Researcher: The target is the chemotaxis protein CheW from Gluconobacter wancherniae: MEKVLIFTVGSQTYALDAACISEIRGKIQPTPLPGSPKEILGIINIRGKIFPVIDLGVRLSSDVVGEKKVIIIVESKEKSIGILVDNVSDIEDSSKFTLQNLPSTTPKNIQNLVTAIMSEGDRMIFFLEAEKIISEIAAV

The starting nanobody, numbered sequentially like the target, is: EVQLVESGGGLVQAGGSLRLSCAASGSSLNFLIMGWYRQAPGKQRVVVASIFSDGIIIYSNSVKGRFTISRDNAKNTVYLQMNSLKPEDTAVYYCWLLMEGDKDYWGQGTQVTVSS

Modelled complex:
């Protein structure tokens, strides 16, 4: 992992490995799948390819409802999903951050998707693994 | 023209199992999503399980851990293995197949009845 995409959901800042990102685009309205889990907004069609869309704020139980303006298309092991987030900031070198373990007080729903804290001075960024997000959808 | 053949429904006691299948026939079939919906009396038709061509699977919360969806792309067939069935699983089950160009196909439905 050499570069990370920095983005926000509610009041918290997150990062993804930029190598897992195939596209970043403005929100388009998903087609609902009635009866699906509440964090699954539905499906979107981008140039003939169909992606399920996850509302990351709902999945992470964000305390602040954000603007939900951006969809990040992530891919791991030839599977792809859309992740709805509030805003995307920048791509930064991962080497500028120090990795730290999650505090023991971290909520369980965050621990299931977040594998590390990336810190630089006063900045604290939760690192999400795309594979964990994708595998949670594919879970039996 | 696409033709769908559903099978596997019926009457089963609570705790039992059933396996549904839905086979599509026709030429040039490439389904982006294959799935199962169900409709209980007086309720809307809702998704039970869907499987994407890249292998992503979405289950409704009510069936997760009990039902398993799978697809055989060579046979254009989708399966639903239903274990630990409950009376609340009683419904008409429909296969739903989505092709590119917003072309979708619905099975005629198969009744699943789970007695207590």
């Amino acid at each position: 992992m050499e570069k990370v995409l920095i983005f926000t959901v509610g009041s918290q800042t997150y990062a993804l490995d930029a190598a897992c990102i195939s596209e970043i685009r403005g929100k388009i309205q998903p087609t609902p799948l009635p009866g699906s889990p509440k964090e699954i907004l539905g499906i979107i069609n981008i140039r003939g390819k169909i992606f399920p869309v996850i509302d990351l704020g709902v999945r992470l139980s964000s305390d602040v409802v954000g603007e939900k303006k951006v969809i990040i298309i992530v891919e791991s092991k030839e599977k792809s999903i859309g992740i709805l987030v509030d805003n995307v900031s920048d791509i930064e070198d991962s080497s500028k951050f120090t990795l730290q373990n999650l505090p023991s007080t971290t909520p369980k729903n965050i621990q299931n998707l977040v594998t590390a804290i990336m810190s630089e001075g006063d900045r604290m960024i939760f690192f999400l693994e795309a594979e964990k997000i994708i595998s949670e959808i594919a879970a039996v | 023209e696409v033709q769908l053949v559903e099978s596997g429904g019926g009457l089963v006691q609570a705790g039992g199992s059933l396996r549904l299948s839905c086979a599509a026939s026709g030429s040039s079939l490439n389904f982006l999503i294959m799935g199962w919906y169900r409709q209980a009396p007086g309720k809307q038709r809702v998704v039970v399980a869907s499987i994407f061509s890249d292998g992503i699977i979405i289950y409704s919360n009510s069936v997760k851990g009990r039902f398993t969806i799978s697809r055989d792309n060579a046979k254009n067939t989708v399966y639903l293995q239903m274990n630990s069935l409950k009376p609340e699983d009683t419904a008409v089950y429909y296969c739903w197949l989505l092709m590119e160009g917003d072309k979708d196909y619905w099975g005629q439905g198969t009744q699943v009845t789970v007695s207590s």

Modeller: All structures and binding effects here are computed estimates that only experiments could confirm.

Researcher: With the starting nanobody as the reference, what happens with F to L at position 52, G to P at 55, I to A at 57 and I to L at 58, all in CDR2?

Modeller: This mutant is predicted to bind far worse. In the reference, binder F52 rests against target I43, I50 and P52, and binder I58 against target I40, while G55 and I57 only graze the surface. The mutant has no reliable pose, and no single edit can be blamed.

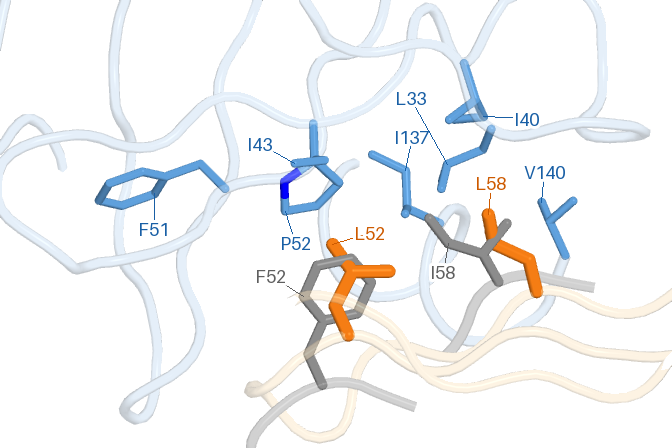
Edits F to L at 52 and I to L at 58 near target I40, I43 and P52, with old side chains gray, new ones orange and target residues blue. Here and below, any dashes link polar atoms that lie close in one sampled model; the text goes by what most predictions agree on, which may be fewer bonds.

Researcher: And F to Y at position 52 alone?

Modeller: A large predicted loss, with no dependable pose. Tyrosine adds just a hydroxyl, which may be hard to accommodate against target I43, I50 and P52 as this nanobody sits.

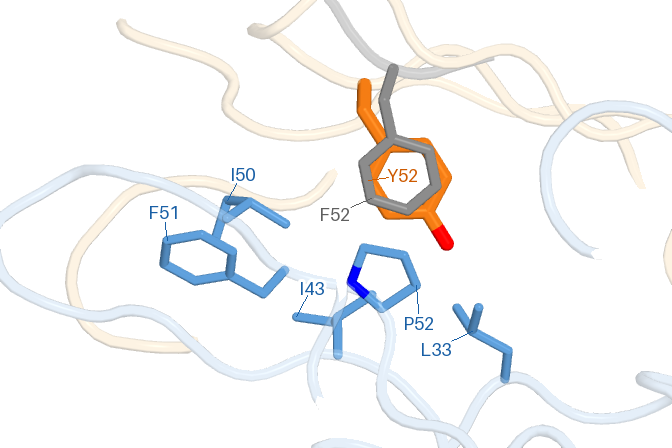
F to Y at 52, near target I43, I50 and P52.

Researcher: What about L to Y at position 32 in CDR1, with Y to R at 59 in CDR2?

Modeller: The pair is expected to hurt. Binder L32 originally leans on target I50, and Y59 skims target P37 and A139. The mutant's placement is too uncertain to show whether the added ring or the charge matters.

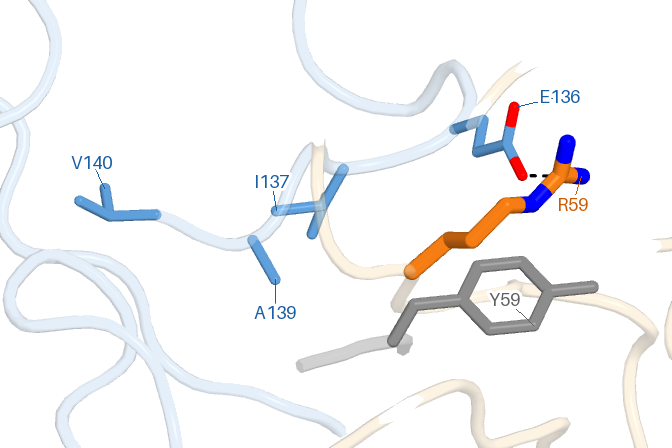
Y to R at 59, near target E136, I137, A139 and V140.

Researcher: Suppose we change only L to H at position 32?

Modeller: That is predicted to bind better, and it becomes the reference. Histidine lies against target I50 as leucine does, while binder I33 loses touch with that residue. A more polar side chain may suit the spot, but the contacts don't explain the gain.

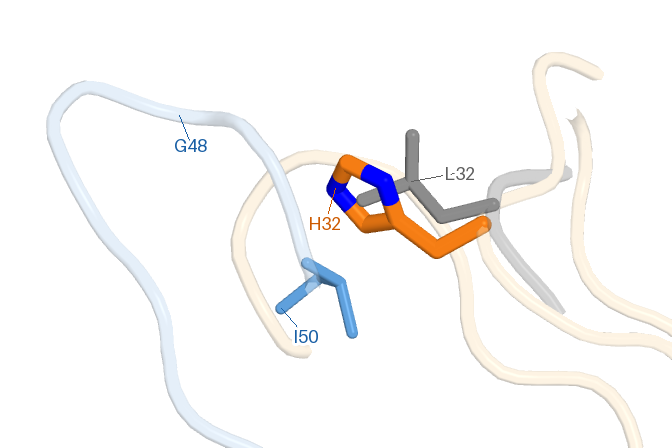
L to H at 32, beside target G48 and I50.

Researcher: From there, what about H to N at position 32, and D to E at 102 in CDR3?

Modeller: A large predicted gain, so both carry forward. Binder N32 stays against target I50. The longer E102 keeps aspartate's hydrogen bond to target N45 and also packs against it. Binder I33 regains target I50, and I58 settles on target I40. The fit seems closer, though the edits' shares can't be separated.

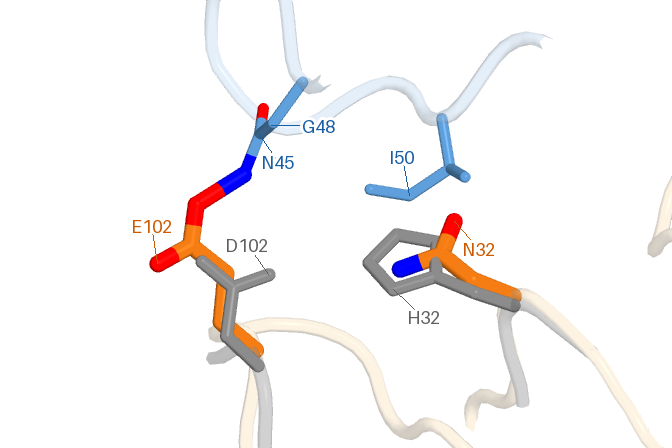
H to N at 32 and D to E at 102, with target N45, G48 and I50.

Researcher: How do F to W at position 52 and Y to I at 59 fare?

Modeller: They are predicted to be very damaging. Binder W52 adds target L33 to its contacts with I43 and P52, and I59 makes a backbone hydrogen bond with target A139. But the nanobody shifts, and its I33 leaves target I43 and I50. The larger ring may displace its neighbours.

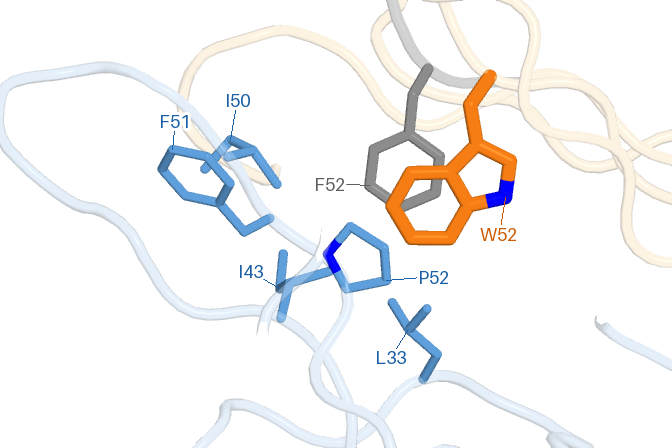
F to W at 52, among target L33, I43, I50 and P52.

Researcher: Take M to V at position 34 in CDR1, F to Y at 52, D to V at 54 in CDR2, and L to M at 98 in CDR3.

Modeller: The set is predicted to be advantageous and becomes the reference. Binder D54 touches target K79 and hydrogen-bonds to the S80 backbone, whereas V54 nestles against K49, F51 and S80, bonding backbone to backbone with S80. Binder Y52 adds target I50, M98 reaches I43 as well as I50, and N32 gains a hydrogen bond to the I50 backbone. Position 34 makes no lasting contact either way. Fuller nonpolar coverage plausibly helps. Since Y52 alone is a predicted loss in the starting nanobody, its effect seems to depend on its surroundings.

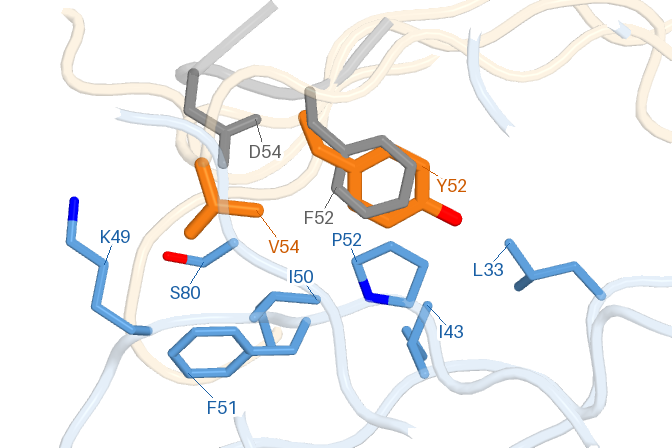
D to V at 54 and F to Y at 52, with target I43, K49, I50, F51, P52 and S80.

Researcher: What of Y to L at position 52, V to I at 54, Y to Q at 59, and W to Y at 96 in CDR3?

Modeller: This mutant is expected to hurt badly and finds no convincing pose. It removes the ring covering target I43, I50 and P52, enlarges the valine beside target F51, and shrinks the ring on target L33. Any of these could spoil the fit.

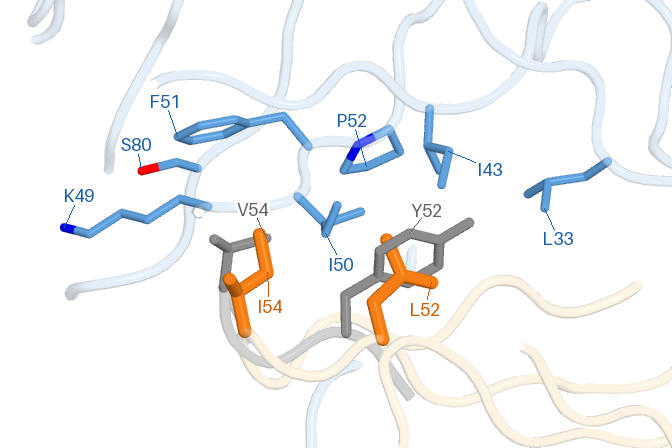
V to I at 54 and Y to L at 52, near target I43, I50, F51, P52 and S80.

Researcher: And I to L at position 33 in CDR1, with Y to F at 59?

Modeller: A predicted loss. Binder I33 sits on target I43 and I50, but leucine only brushes target L33 and I43. F59 picks up target A139, while binder E102 loses its hydrogen bond to target N45. Leucine is as hydrophobic as isoleucine, so branching may matter here, although the edit isn't isolated.

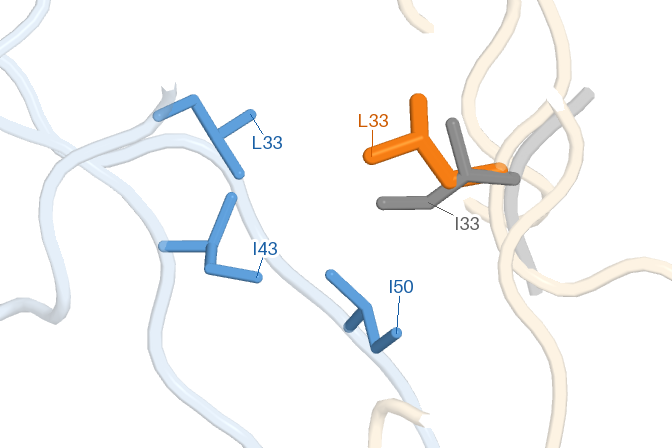
I to L at 33, near target L33, I43 and I50.

Researcher: What does E to P at position 102 do?

Modeller: It is predicted to be tolerated, with essentially no change, and the reference keeps E102. Proline gives up the hydrogen bond to target N45 and the packing on N45 and I50. Those contacts appear dispensable, perhaps because an exposed glutamate bonds about as well with water.

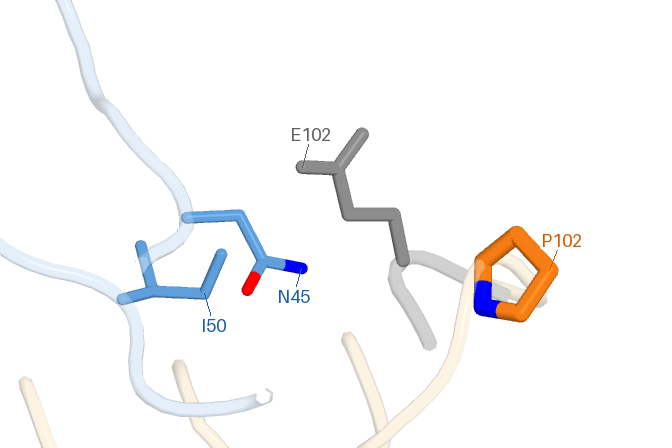
E to P at 102, beside target N45 and I50.

Researcher: Consider I to Y at position 33, S to Q at 53 and I to Y at 56 in CDR2, and W to Y at 96.

Modeller: The combination is predicted to bind much worse. Binder Q53 newly hydrogen-bonds to the backbone of target G48 and I50, and Y56 reaches target I81 and I134. However, the pose moves: binder N32 loses its own bonds to G48 and I50, Y33 trades target I43 and I50 for L33, and Y96 slides from target L33 to P34. The new contacts seem a poor exchange for the old.

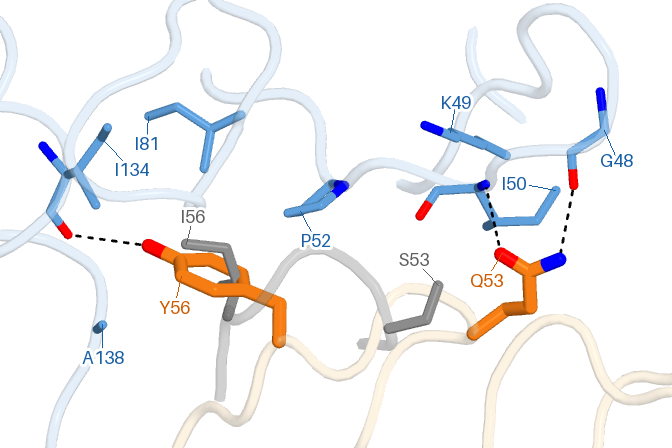
I to Y at 56 and S to Q at 53, with target G48, I50, P52, I81 and I134.

Researcher: How about N to D at position 32, S to D at 53, I to S at 57, and E to K at 100 in CDR3?

Modeller: These are expected to hurt. Binder D32 still touches target I50 but loses the backbone bonds to G48 and I50, plausibly because aspartate lacks asparagine's hydrogen-bond donor. K100 gives up glutamate's packing on target G48, and framework V46 leaves target P34 and G35. Positions 53 and 57 make little or no contact either way.

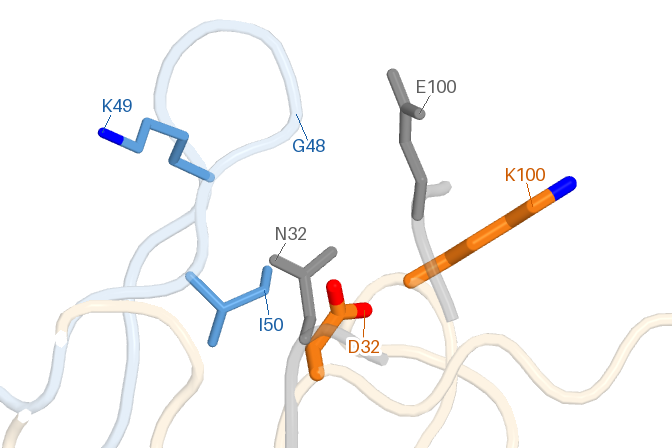
N to D at 32 and E to K at 100, near target G48, K49 and I50.

Researcher: What follows from I to L at position 33, I to W at 56, I to F at 57 and I to M at 58?

Modeller: A large predicted loss, without a trustworthy pose. In the reference, binder I56 lies on target P52 and S80, and I58 on P37, I40 and P52. Bulkier or differently shaped side chains may fit poorly there, but the cause remains unresolved.

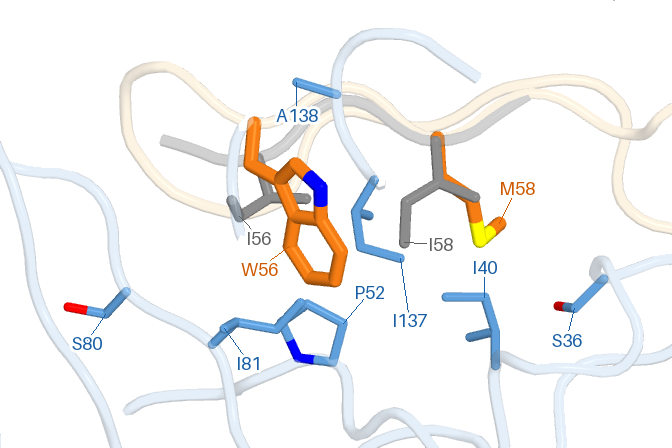
I to W at 56 and I to M at 58, overlaid on the reference pose near target I40, P52 and S80.

Researcher: And I to E at position 58 by itself?

Modeller: That is predicted to be highly damaging. Isoleucine's packing against target P37, I40 and P52 dwindles to glancing contact with S36, P37 and I40, and binder V46 loses target G35. This nonpolar patch probably offers a carboxylate nothing in return for shedding water.

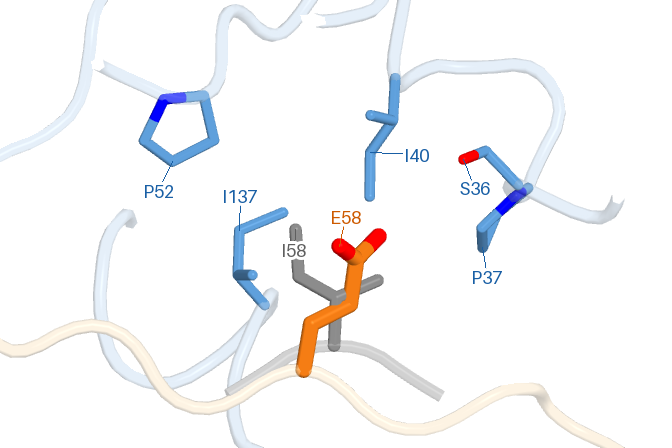
I to E at 58, near target S36, P37, I40 and P52.

Researcher: What about G to N at position 55?

Modeller: It is predicted to bind far worse, and no clear pose emerges. Binder G55 scarcely meets target E78 and K79, so lost contacts don't explain it. The loop may need glycine's backbone freedom, which would also fit the mutant containing proline there.

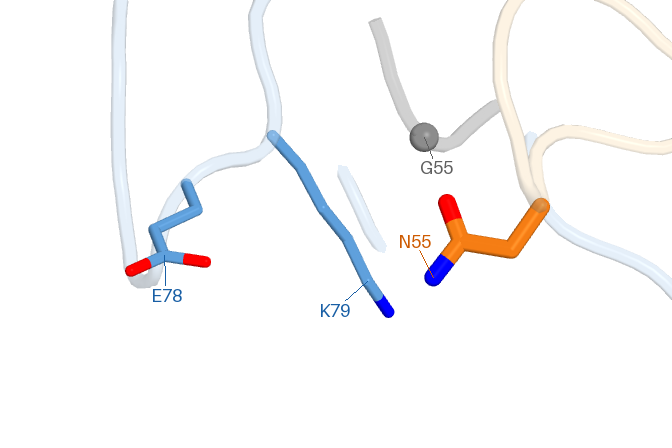
G to N at 55, beside target E78 and K79.

Researcher: Take Y to H at position 52, I to A at 57, Y to W at 59 and E to D at 102.

Modeller: Together they are expected to hurt substantially. Binder H52 makes only faint contact where tyrosine covers target I43, I50 and P52, and N32 loses its bond to the I50 backbone. W59 gains target V140, A57 remains marginal, and D102 still bonds to target N45. The smaller, more polar ring at 52 is a likely contributor.

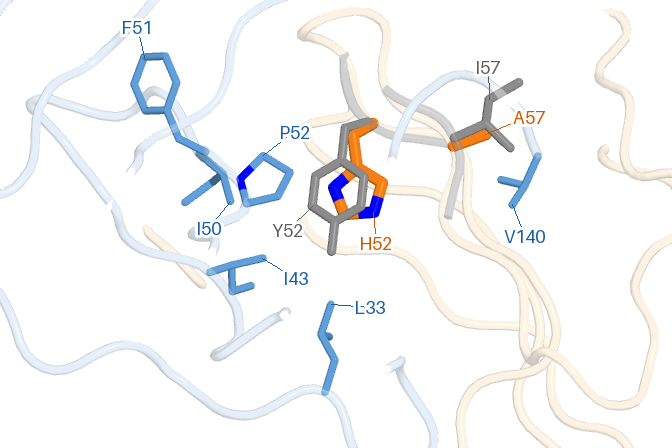
Y to H at 52 and I to A at 57, with target I43, I50, P52 and V140.

Researcher: What happens with V to T at position 54 and I to M at 58?

Modeller: The predicted loss is large. Binder T54 adds a hydrogen bond to the target S80 backbone but stops packing on K49, and M58 swaps target P37 for I137. Binder N32 also loses its bonds to target G48 and I50. Modest changes in CDR2 may thus unseat CDR1.

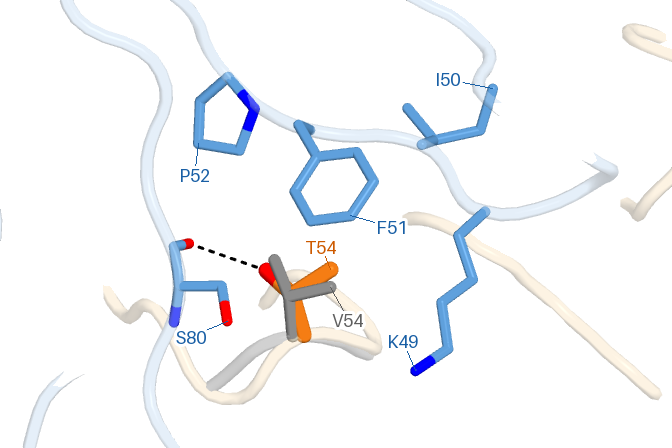
V to T at 54, near target K49, F51 and S80.

Researcher: And I to T at position 33, I to F at 56, I to R at 58 and Y to H at 59?

Modeller: This mutant is predicted to bind much worse, and its pose is undetermined. The reference's isoleucines cover target P37, I40, I43, I50 and P52, so introducing a hydroxyl, a bulky ring and a charge plausibly disrupts that nonpolar fit.

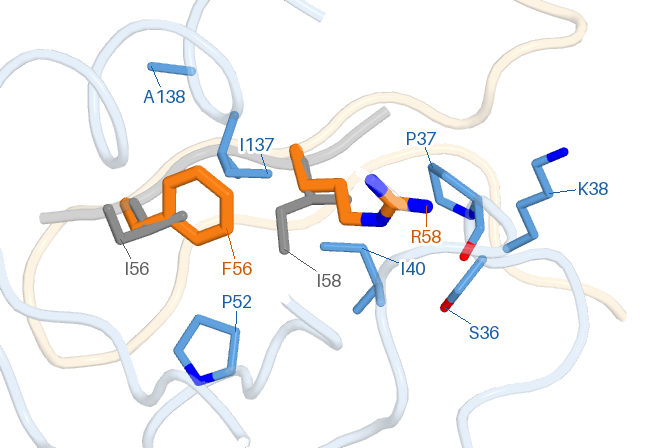
I to R at 58 and I to F at 56, overlaid on the reference pose near target P37, I40 and P52.

Researcher: Which design comes out best overall?

Modeller: The one carrying N32, V34, Y52, V54, M98 and E102. It has a confidently modelled interface and is predicted to bind far better than the start. Its sequence is: EVQLVESGGGLVQAGGSLRLSCAASGSSLNFNIVGWYRQAPGKQRVVVASIYSVGIIIYSNSVKGRFTISRDNAKNTVYLQMNSLKPEDTAVYYCWLMMEGEKDYWGQGTQVTVSS

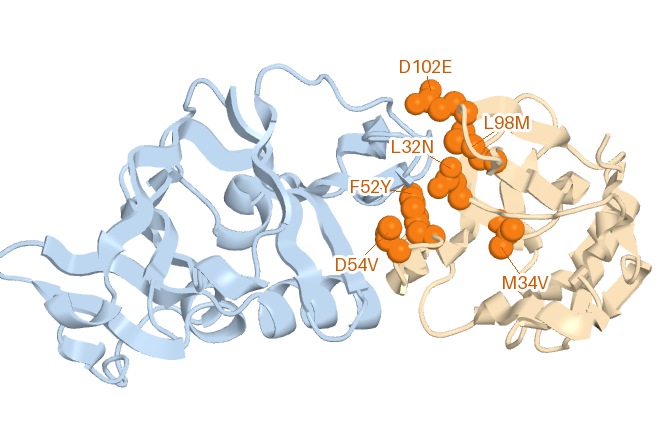
The whole final complex, target pale blue and binder pale orange, with side chains that differ from the start as orange spheres.

Researcher: So what does this target want from a binder?

Modeller: The predictions favor close nonpolar coverage of target I43, I50 and P52, supplied by binder I33, Y52, I56 and M98, with I58 extending onto target P37 and I40. Framework V46 and V47, together with W96, hold the target's loop from L33 to G35. Around that core, they favor a neutral hydrogen-bond donor at binder 32 for the backbone of target G48 and I50, valine at 54 against target F51 and S80, and glycine at 55. Position 102 appears more forgiving.

They disfavor charge at 58 and, on evidence from combined edits, charge at 32, leucine, histidine or tryptophan at 52, large rings at 56, and replacing I33. Tyrosine at 52 is favored only alongside its accompanying edits, and extra peripheral contacts are not expected to help if they displace the core.